Designing a minibinder against Streptomyces DsbA

The target was the thiol:disulfide interchange protein DsbA from Streptomyces, a member of a family that helps proteins form disulfide bonds.

Target sequence: MWEFFWYGDPHSYAMEPAVRRWAGRQTGVTFVRVPVPFGGPWDAHAQLHFALEALAHADTATMHAVYEAVQHQGRRLADPDEQADFVARLGVDRARYLSVLNSFGVKGQLAAAKAQVRRAGVQRVPTFLVNGKYRSDLKTAGSPAELIRVVERLVVMARAR

Starting binder sequence: SNEVFISREETTDPATGTRRIRLQFRRDGKIVTYRLVATPPANPDEDDDEDPIATVTFTSVPA

The predicted pose of the binder on its target:
């Protein structure tokens, strides 16, 4: 099951605790988060996320700190040097971050995310894709609670014998 | 999780590709029914995906 998100999106942030709790109750479900690269700050934030993943530092606390920085602390986090200064405050070596950010691994993950967004027809965030076949988002479901219920039933349907 | 899955039934409208899905669960000794609609894209995106991704929502939920 895939979640498409953006650190600059208030709905992605507001839903993160509920999505995490729901996903934590699931067994046998692979849960993947994809930072959406719609250009400009979206791409910069996706690269930030992939760099943190490559450094094994994309944990709950770090993701929350990035959301808070972007949405409530007035930090753009679009410039690599700004990103490096920010993650250094979280204990990530500045030079190591910049090296990973420019790596073929992170560049490859950004390109893959662009292809995944295109293939899934993602037009807004958060968007969920179940079993590679079933997509839903807040516009379709009408509310965060409805969206989680749709996704939950799709997962049950995909697992049914 | 507090409901036990019983059955899935679905029909496809051959003209539109729209799928109507009925899920039945047992909850507190009674059968409860969820109905969903899965709508394929009206036009294929520029992507080369051979398996179209359907947009899904509830059409009805139990009380």
């Amino acid at each position: 099951m895939w979640e498409f998100f953006w650190y600059g999106d208030p709905h992605s942030y507001a839903m993160e605790p509920a999505v995490r709790r729901w996903a934590g109750r699931q067994t046998g479900v692979t849960f993947v988060r994809v930072p959406v690269p719609f250009g400009g700050p979206w791409d910069a934030h996706a690269q930030l996320h992939f760099a943190l993943e490559a450094l094994a530092h994309a944990d709950t606390a770090t993701m929350h700190a990035v959301y808070e920085a972007v949405q409530h602390q007035g930090r753009r986090l679009a410039d690599p040097d700004e990103q490096a200064d920010f993650v250094a405050r979280l204990g990530v070596d500045r030079a190591r971050y910049l090296s990973v950010l420019n790596s073929f691994g992170v560049k490859g993950q950004l390109a893959a995310a662009k292809a995944q967004v295109r293939r899934a027809g993602v037009q807004r965030v958060p968007t969920f894709l179940v079993n590679g076949k079933y997509r839903s988002d807040l516009k379709t479901a009408g509310s965060p609670a409805e969206l989680i219920r749709v996704v939950e039933r799709l997962v049950v349907m995909a697992r049914a014998r | 999780s507090n409901e036990v899955f019983i059955s899935r039934e679905e029909t496809t409208d051959p003209a539109t590709g729209t799928r109507r899905i009925r899920l039945q669960f047992r909850r507190d000794g009674k059968i409860v029914t969820y109905r969903l609609v899965a709508t394929p894209p009206a036009n294929p995106d520029e992507d080369d995906d051979e398996d179209p991704i359907a947009t899904v929502t509830f059409t009805s939920v139990p009380a």

The site included the target's strand from K133 to S136, the helical residues T140 and A141, and a helical face from E146 to M157. Residues numbered above 100 belong to the target, and the rest to the 63-residue binder.

All structures and outcomes were computed, not measured, by comparing how well the predicted interfaces scored. Each step mutated the best design so far, called the reference. The first reference was the starting binder, which had no reliably predicted pose.

The first step, E3L, ranked worse. Leucine replaced an acidic side chain in a loop near the binder's N-terminus. Neither version docked convincingly, so there were no contacts to explain the drop.

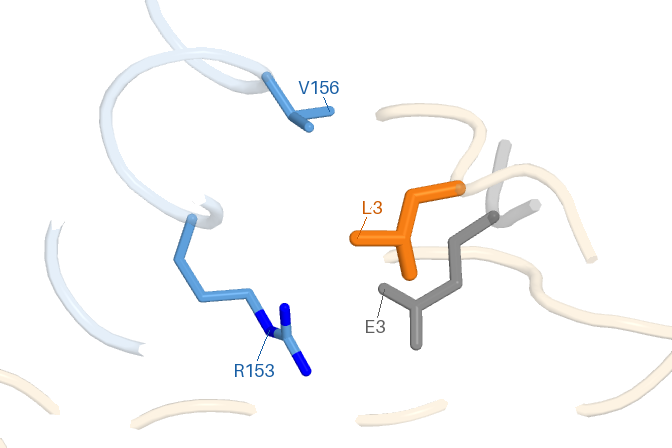
E3L near target R153 and V156, with the old side chain gray, the new one orange and target residues blue, as in all close-ups. The close-ups each come from a single predicted structure, whose polar contacts are dashed; the discussion ignores those that don't recur across predictions.

T55A+V56L also ranked worse. These mutations removed a hydroxyl and lengthened a hydrophobic side chain in the binder's fourth strand, and the pose stayed uncertain.

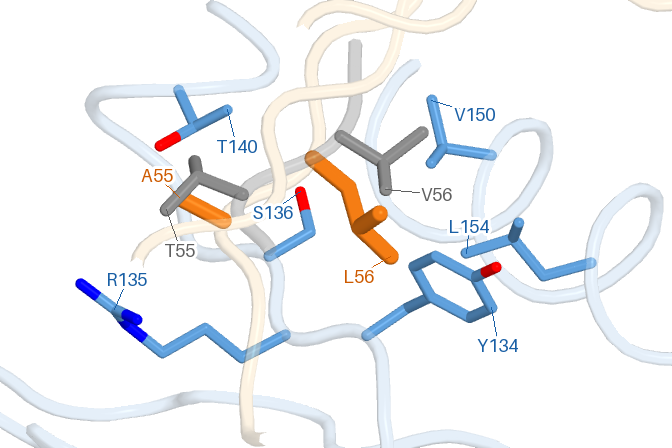
T55A+V56L with target Y134, R135, S136, T140, V150 and L154.

With V56W, the design ranked below the reference. Tryptophan offered far more nonpolar surface than valine, but no dependable interface emerged.

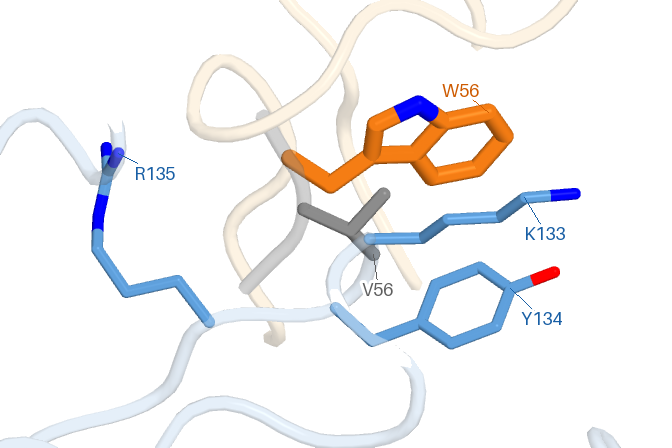
V56W with target K133, Y134 and R135.

V56F ranked worse as well. The smaller aromatic ring also left the binder without a settled position, so the starting sequence remained the reference.

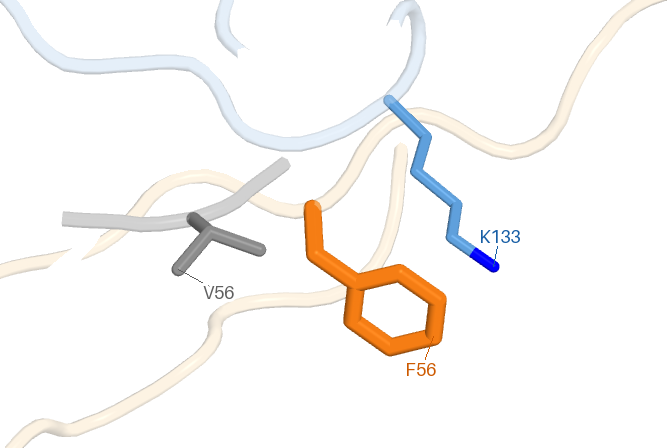
V56F with target K133.

Y34F+T57L ranked better and became the reference. A credible pose appeared, with F34 in the binder's third strand against target V150 and R153, and L57 in the fourth against target T140. That fourth strand ran alongside the target's strand, hydrogen bonding backbone to backbone. Both mutations removed a hydroxyl, which may have eased burial, but neither could be credited alone.

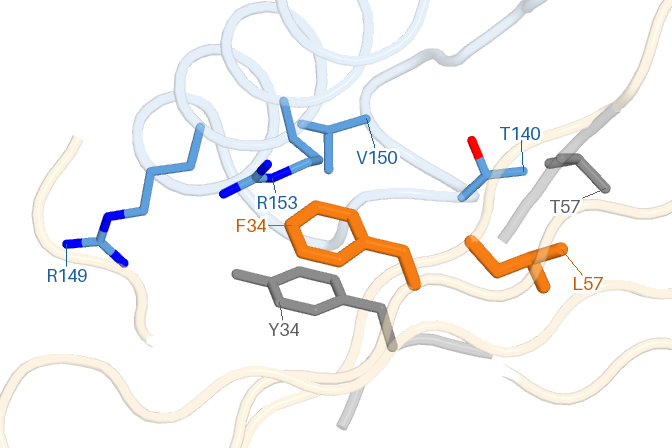
Y34F+T57L with target T140, R149, V150 and R153.

The pair I53M+V56D ranked far worse. In the reference, the loop residue I53 lay against target A120, L129 and R135. V56 touched target Y134, V150 and L154, while its backbone hydrogen bonded to R135, S136 and T140. The variant lost its defined pose, plausibly because aspartate put a charge among nonpolar side chains, though methionine may have contributed.

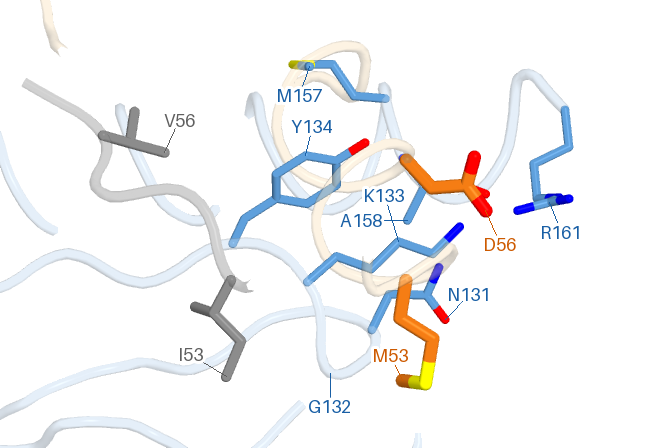
I53M+V56D with target G132, K133, Y134 and M157.

F58S on its own ranked far worse. The phenylalanine, in the fourth strand, had covered target A141, E146 and V150 and made a backbone hydrogen bond to T140. With serine, the binder could no longer be placed reliably, suggesting that the ring helped anchor the strand.

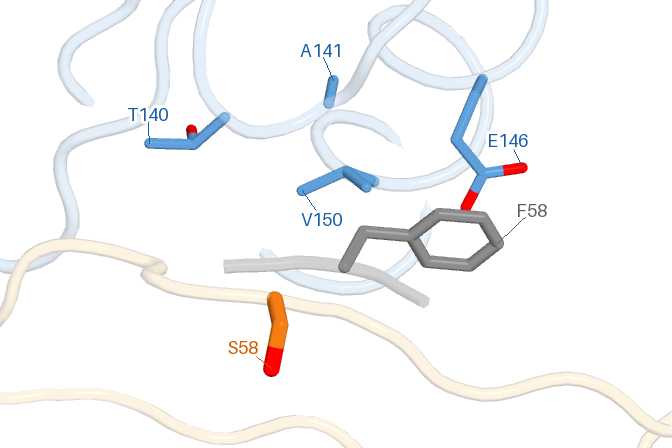
F58S with target T140, A141, E146 and V150.

I53E+V56A ranked well below the reference, and the pose again became uncertain. Glutamate brought a charge to the position beside target A120 and L129, while alanine offered less side chain to reach V150 and L154. Either could have undermined the hydrophobic packing.

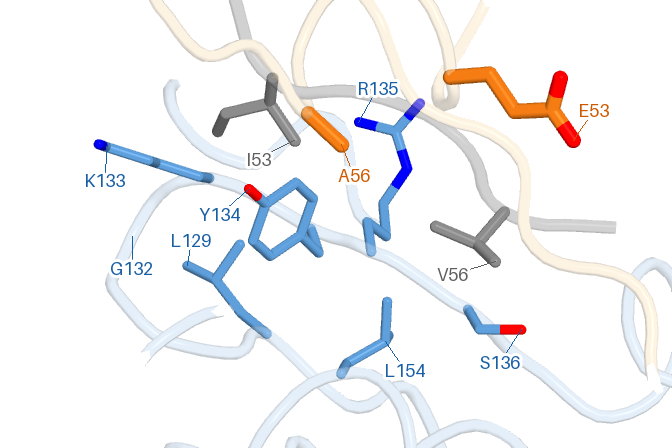
I53E+V56A with target L129, Y134, R135 and L154.

Next, R27L+L57F ranked better and was carried forward. R27, in the binder's second strand, had pressed against target R149, putting like charges together. Leucine only grazed that arginine and probably relieved the repulsion. F57 kept the contact with target T140, while F58 gained one with R149 and V56 lost Y134. The share owed to each mutation was unknown.

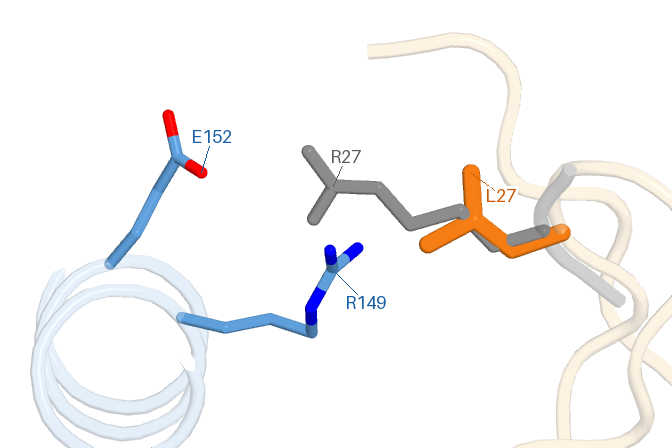
R27L, from R27L+L57F, with target R149 and E152.

For T55Y+F58H, the ranking was far worse. T55 had hydrogen bonded to target R135 and rested on T140, and F58 had spanned A141, E146, R149 and V150. No trustworthy pose remained. Tyrosine may have been too bulky for the threonine's place, or histidine too polar for the phenylalanine's.

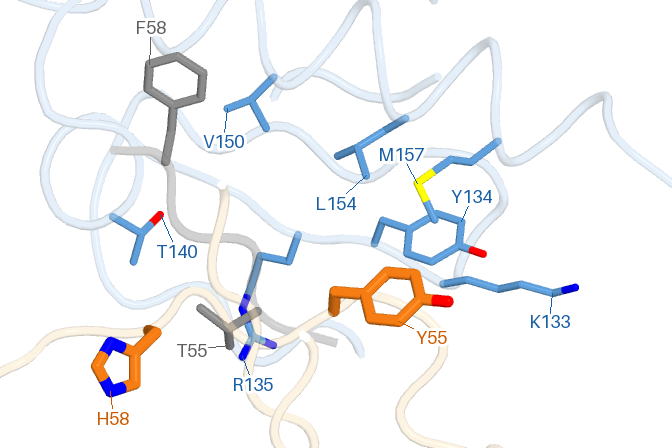
T55Y+F58H with target Y134, R135, T140 and V150.

L36I+S60N ranked worse. In the third strand, isoleucine met target Y134 and M157 as leucine had, and in the fourth, asparagine only brushed E146, like serine before it. Elsewhere, V56 regained target Y134 and I53 lost A120. These small shifts did not clearly explain the result.

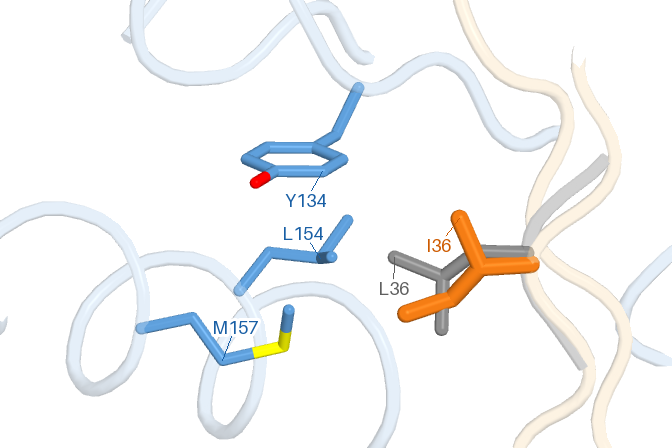
L36I, from L36I+S60N, with target Y134, L154 and M157.

F25D+L36Y ranked much worse. F25, in the second strand, had lain against target R153, and L36 against Y134 and M157. Although aspartate could in principle pair with arginine, the variant had no clear pose. Losing the ring's broad surface or crowding position 36 could each have been responsible.

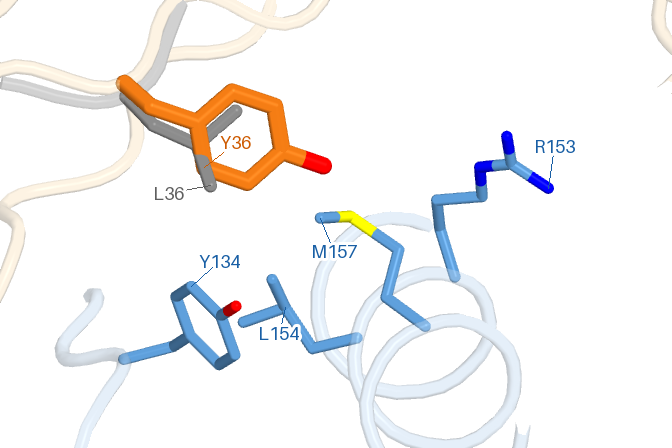
L36Y, from F25D+L36Y, with target Y134, R153, L154 and M157.

F58S, now tried on the reference carrying L27 and F57, ranked worse. This time the pose survived, as did the backbone hydrogen bond to target T140, but the packing against A141, E146, R149 and V150 vanished. Binder K30 also came near the like charge of target R149, and L36 lost M157. New contacts from E3 to target R153 and V56 to Y134 evidently did not make up for the ring.

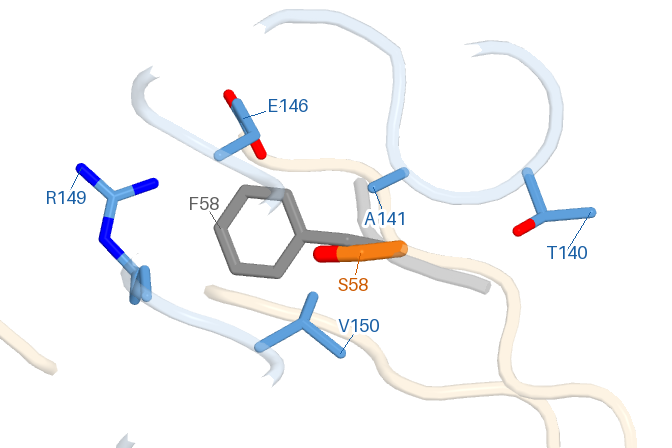
F58S with target T140, A141, E146, R149 and V150.

A54L+V56T ranked far worse. Position 54, in the fourth strand, kept its backbone hydrogen bonds to target K133 and R135, and leucine added contact with Y134. T56 retained the valine's contacts, while I53 lost target L129. So little changed that the contacts hardly explained the size of the drop. Leucine may have crowded the paired strands, or threonine's hydroxyl may have suited V150 and L154 poorly.

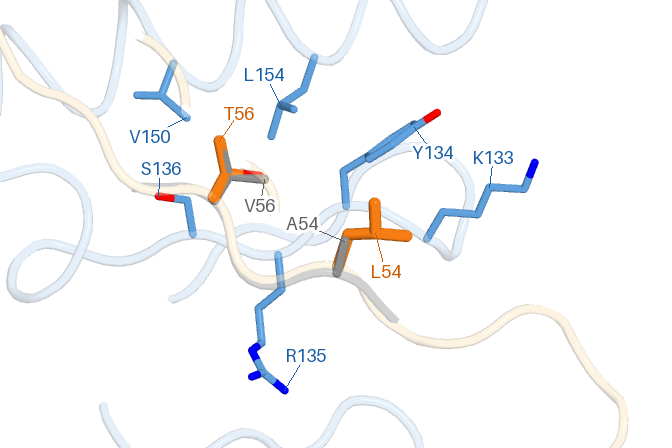
A54L+V56T with target K133, Y134, R135, S136, V150 and L154.

F34Y ranked far better, giving a new reference with the original tyrosine restored. The ring still sat against target V150 and R153, and binder E3 gained a salt bridge to target R149. The hydroxyl may have suited the polar, arginine-rich surroundings, although it had no identified hydrogen bond to the target. In hindsight, the earlier gain from Y34F+T57L may have owed more to position 57.

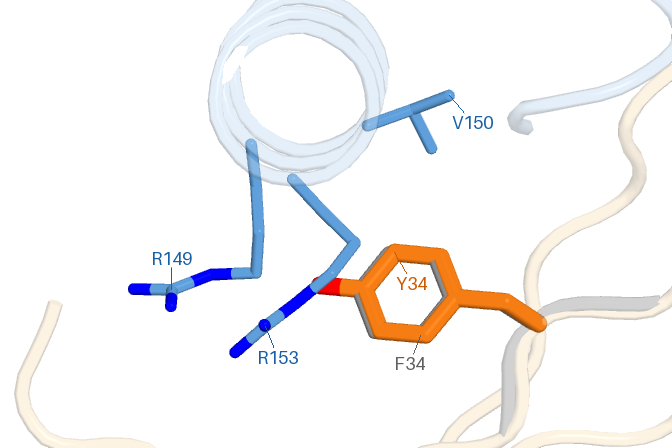
F34Y with target R149, V150 and R153.

A54S ranked far worse. Alanine had met target K133 and R135 through backbone hydrogen bonds, which serine could also make, yet the pose became unreliable. One possibility was that the hydroxyl competed with those bonds or was buried without a partner.

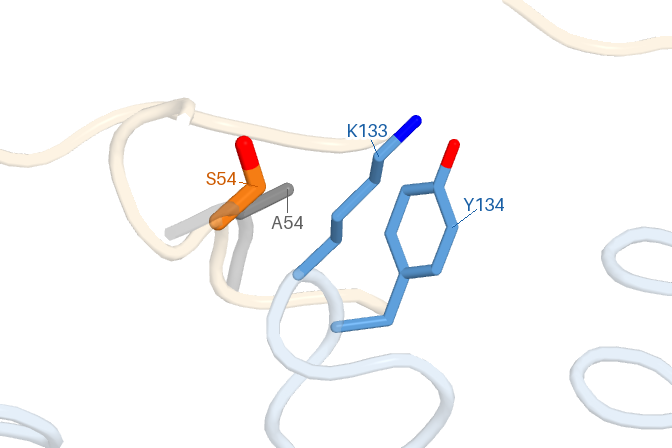
A54S with target K133 and Y134.

L23I ranked about the same, and the reference kept its leucine. Both residues contacted target M157 from the second strand, and the flexible methionine apparently accommodated either shape.

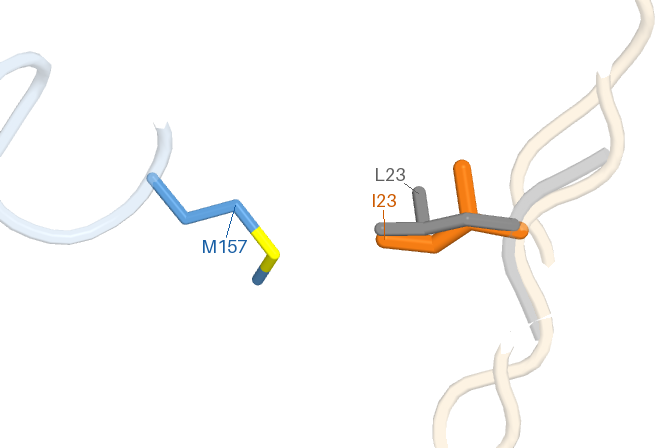
L23I with target M157.

The combination T55D+F57Q ranked far worse. Aspartate traded threonine's hydrogen bond to target R135 for a salt bridge but lost T140, which glutamine at 57 still touched. The pose shifted, bringing binder F5 onto target V156 and A160, and binder R8 onto M157. Meanwhile the E3 salt bridge and L27 contact with target R149 disappeared, as did Y34's contact with V150. The new salt bridge apparently could not offset this rearrangement.

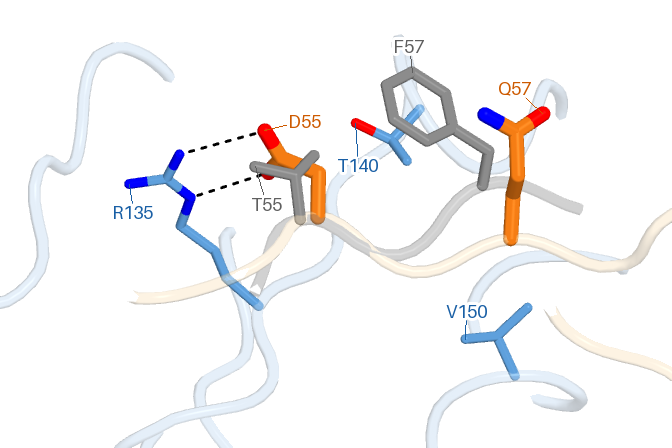
T55D+F57Q with target R135, T140 and V150.

Y34W+P52E ranked far worse too. Y34 had fitted against target V150 and R153, while the loop residue P52 only skimmed K133, and the variant had no dependable pose. Tryptophan may have been too large, or removing proline may have loosened the approach to the fourth strand.

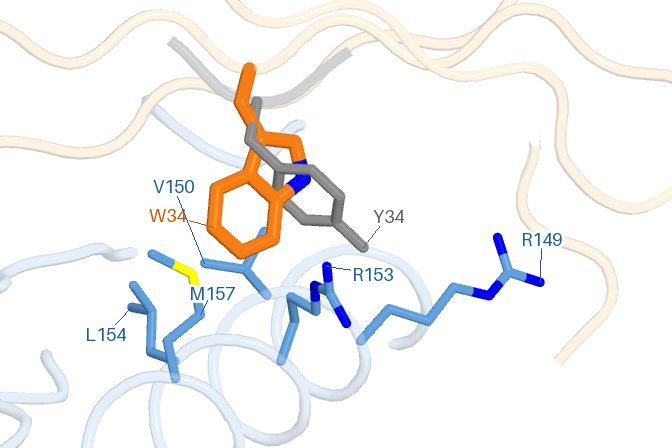
Y34W, from Y34W+P52E, with target R149, V150, R153, L154 and M157.

The best design overall was the reference produced by F34Y. It differed from the start only by R27L+T57F, yet ranked far better and had a confidently predicted interface.

Final binder sequence: SNEVFISREETTDPATGTRRIRLQFRLDGKIVTYRLVATPPANPDEDDDEDPIATVFFTSVPA

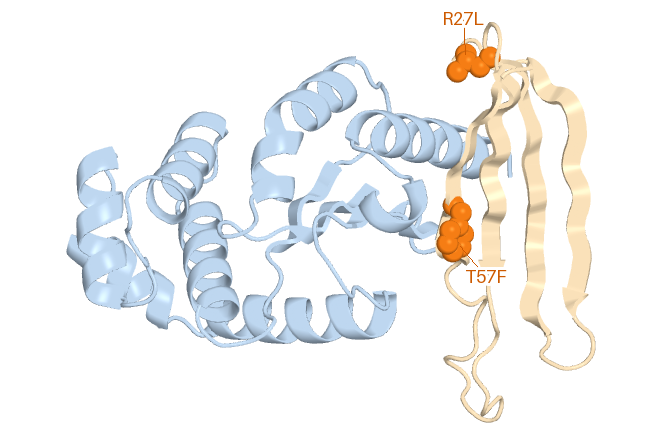
The whole final complex, with the target pale blue, the binder pale orange and side chains that differ from the start as orange spheres.

For this target, the predictions favored a binder strand at positions 54 to 58, with backbone hydrogen bonds to target K133, R135, S136 and T140. Along it, they preferred a small, nonpolar alanine at 54, threonine at 55 to hydrogen bond with R135, and valine at 56 against V150 and L154. Phenylalanine at 57 lay on T140, and phenylalanine at 58 covered A141, E146, R149 and V150. Just before the strand, I53 supplied hydrophobic contact with A120 and L129.

Against the target's helical face, the predictions favored tyrosine over phenylalanine at binder position 34, beside V150 and R153. The best design also had F25 on R153, an uncharged L27 on R149, and an acidic E3 forming salt bridges with both arginines. L36 met Y134 and M157, and either leucine or isoleucine served at 23.

The clearest things to avoid were serine at 54 or 58, each unfavorable as a single mutation. Evidence from paired mutations, which was less certain, also argued against a positive charge facing target R149, acidic residues at 25, 53, 55 or 56, and bulkier side chains at 34, 36, 54 or 55.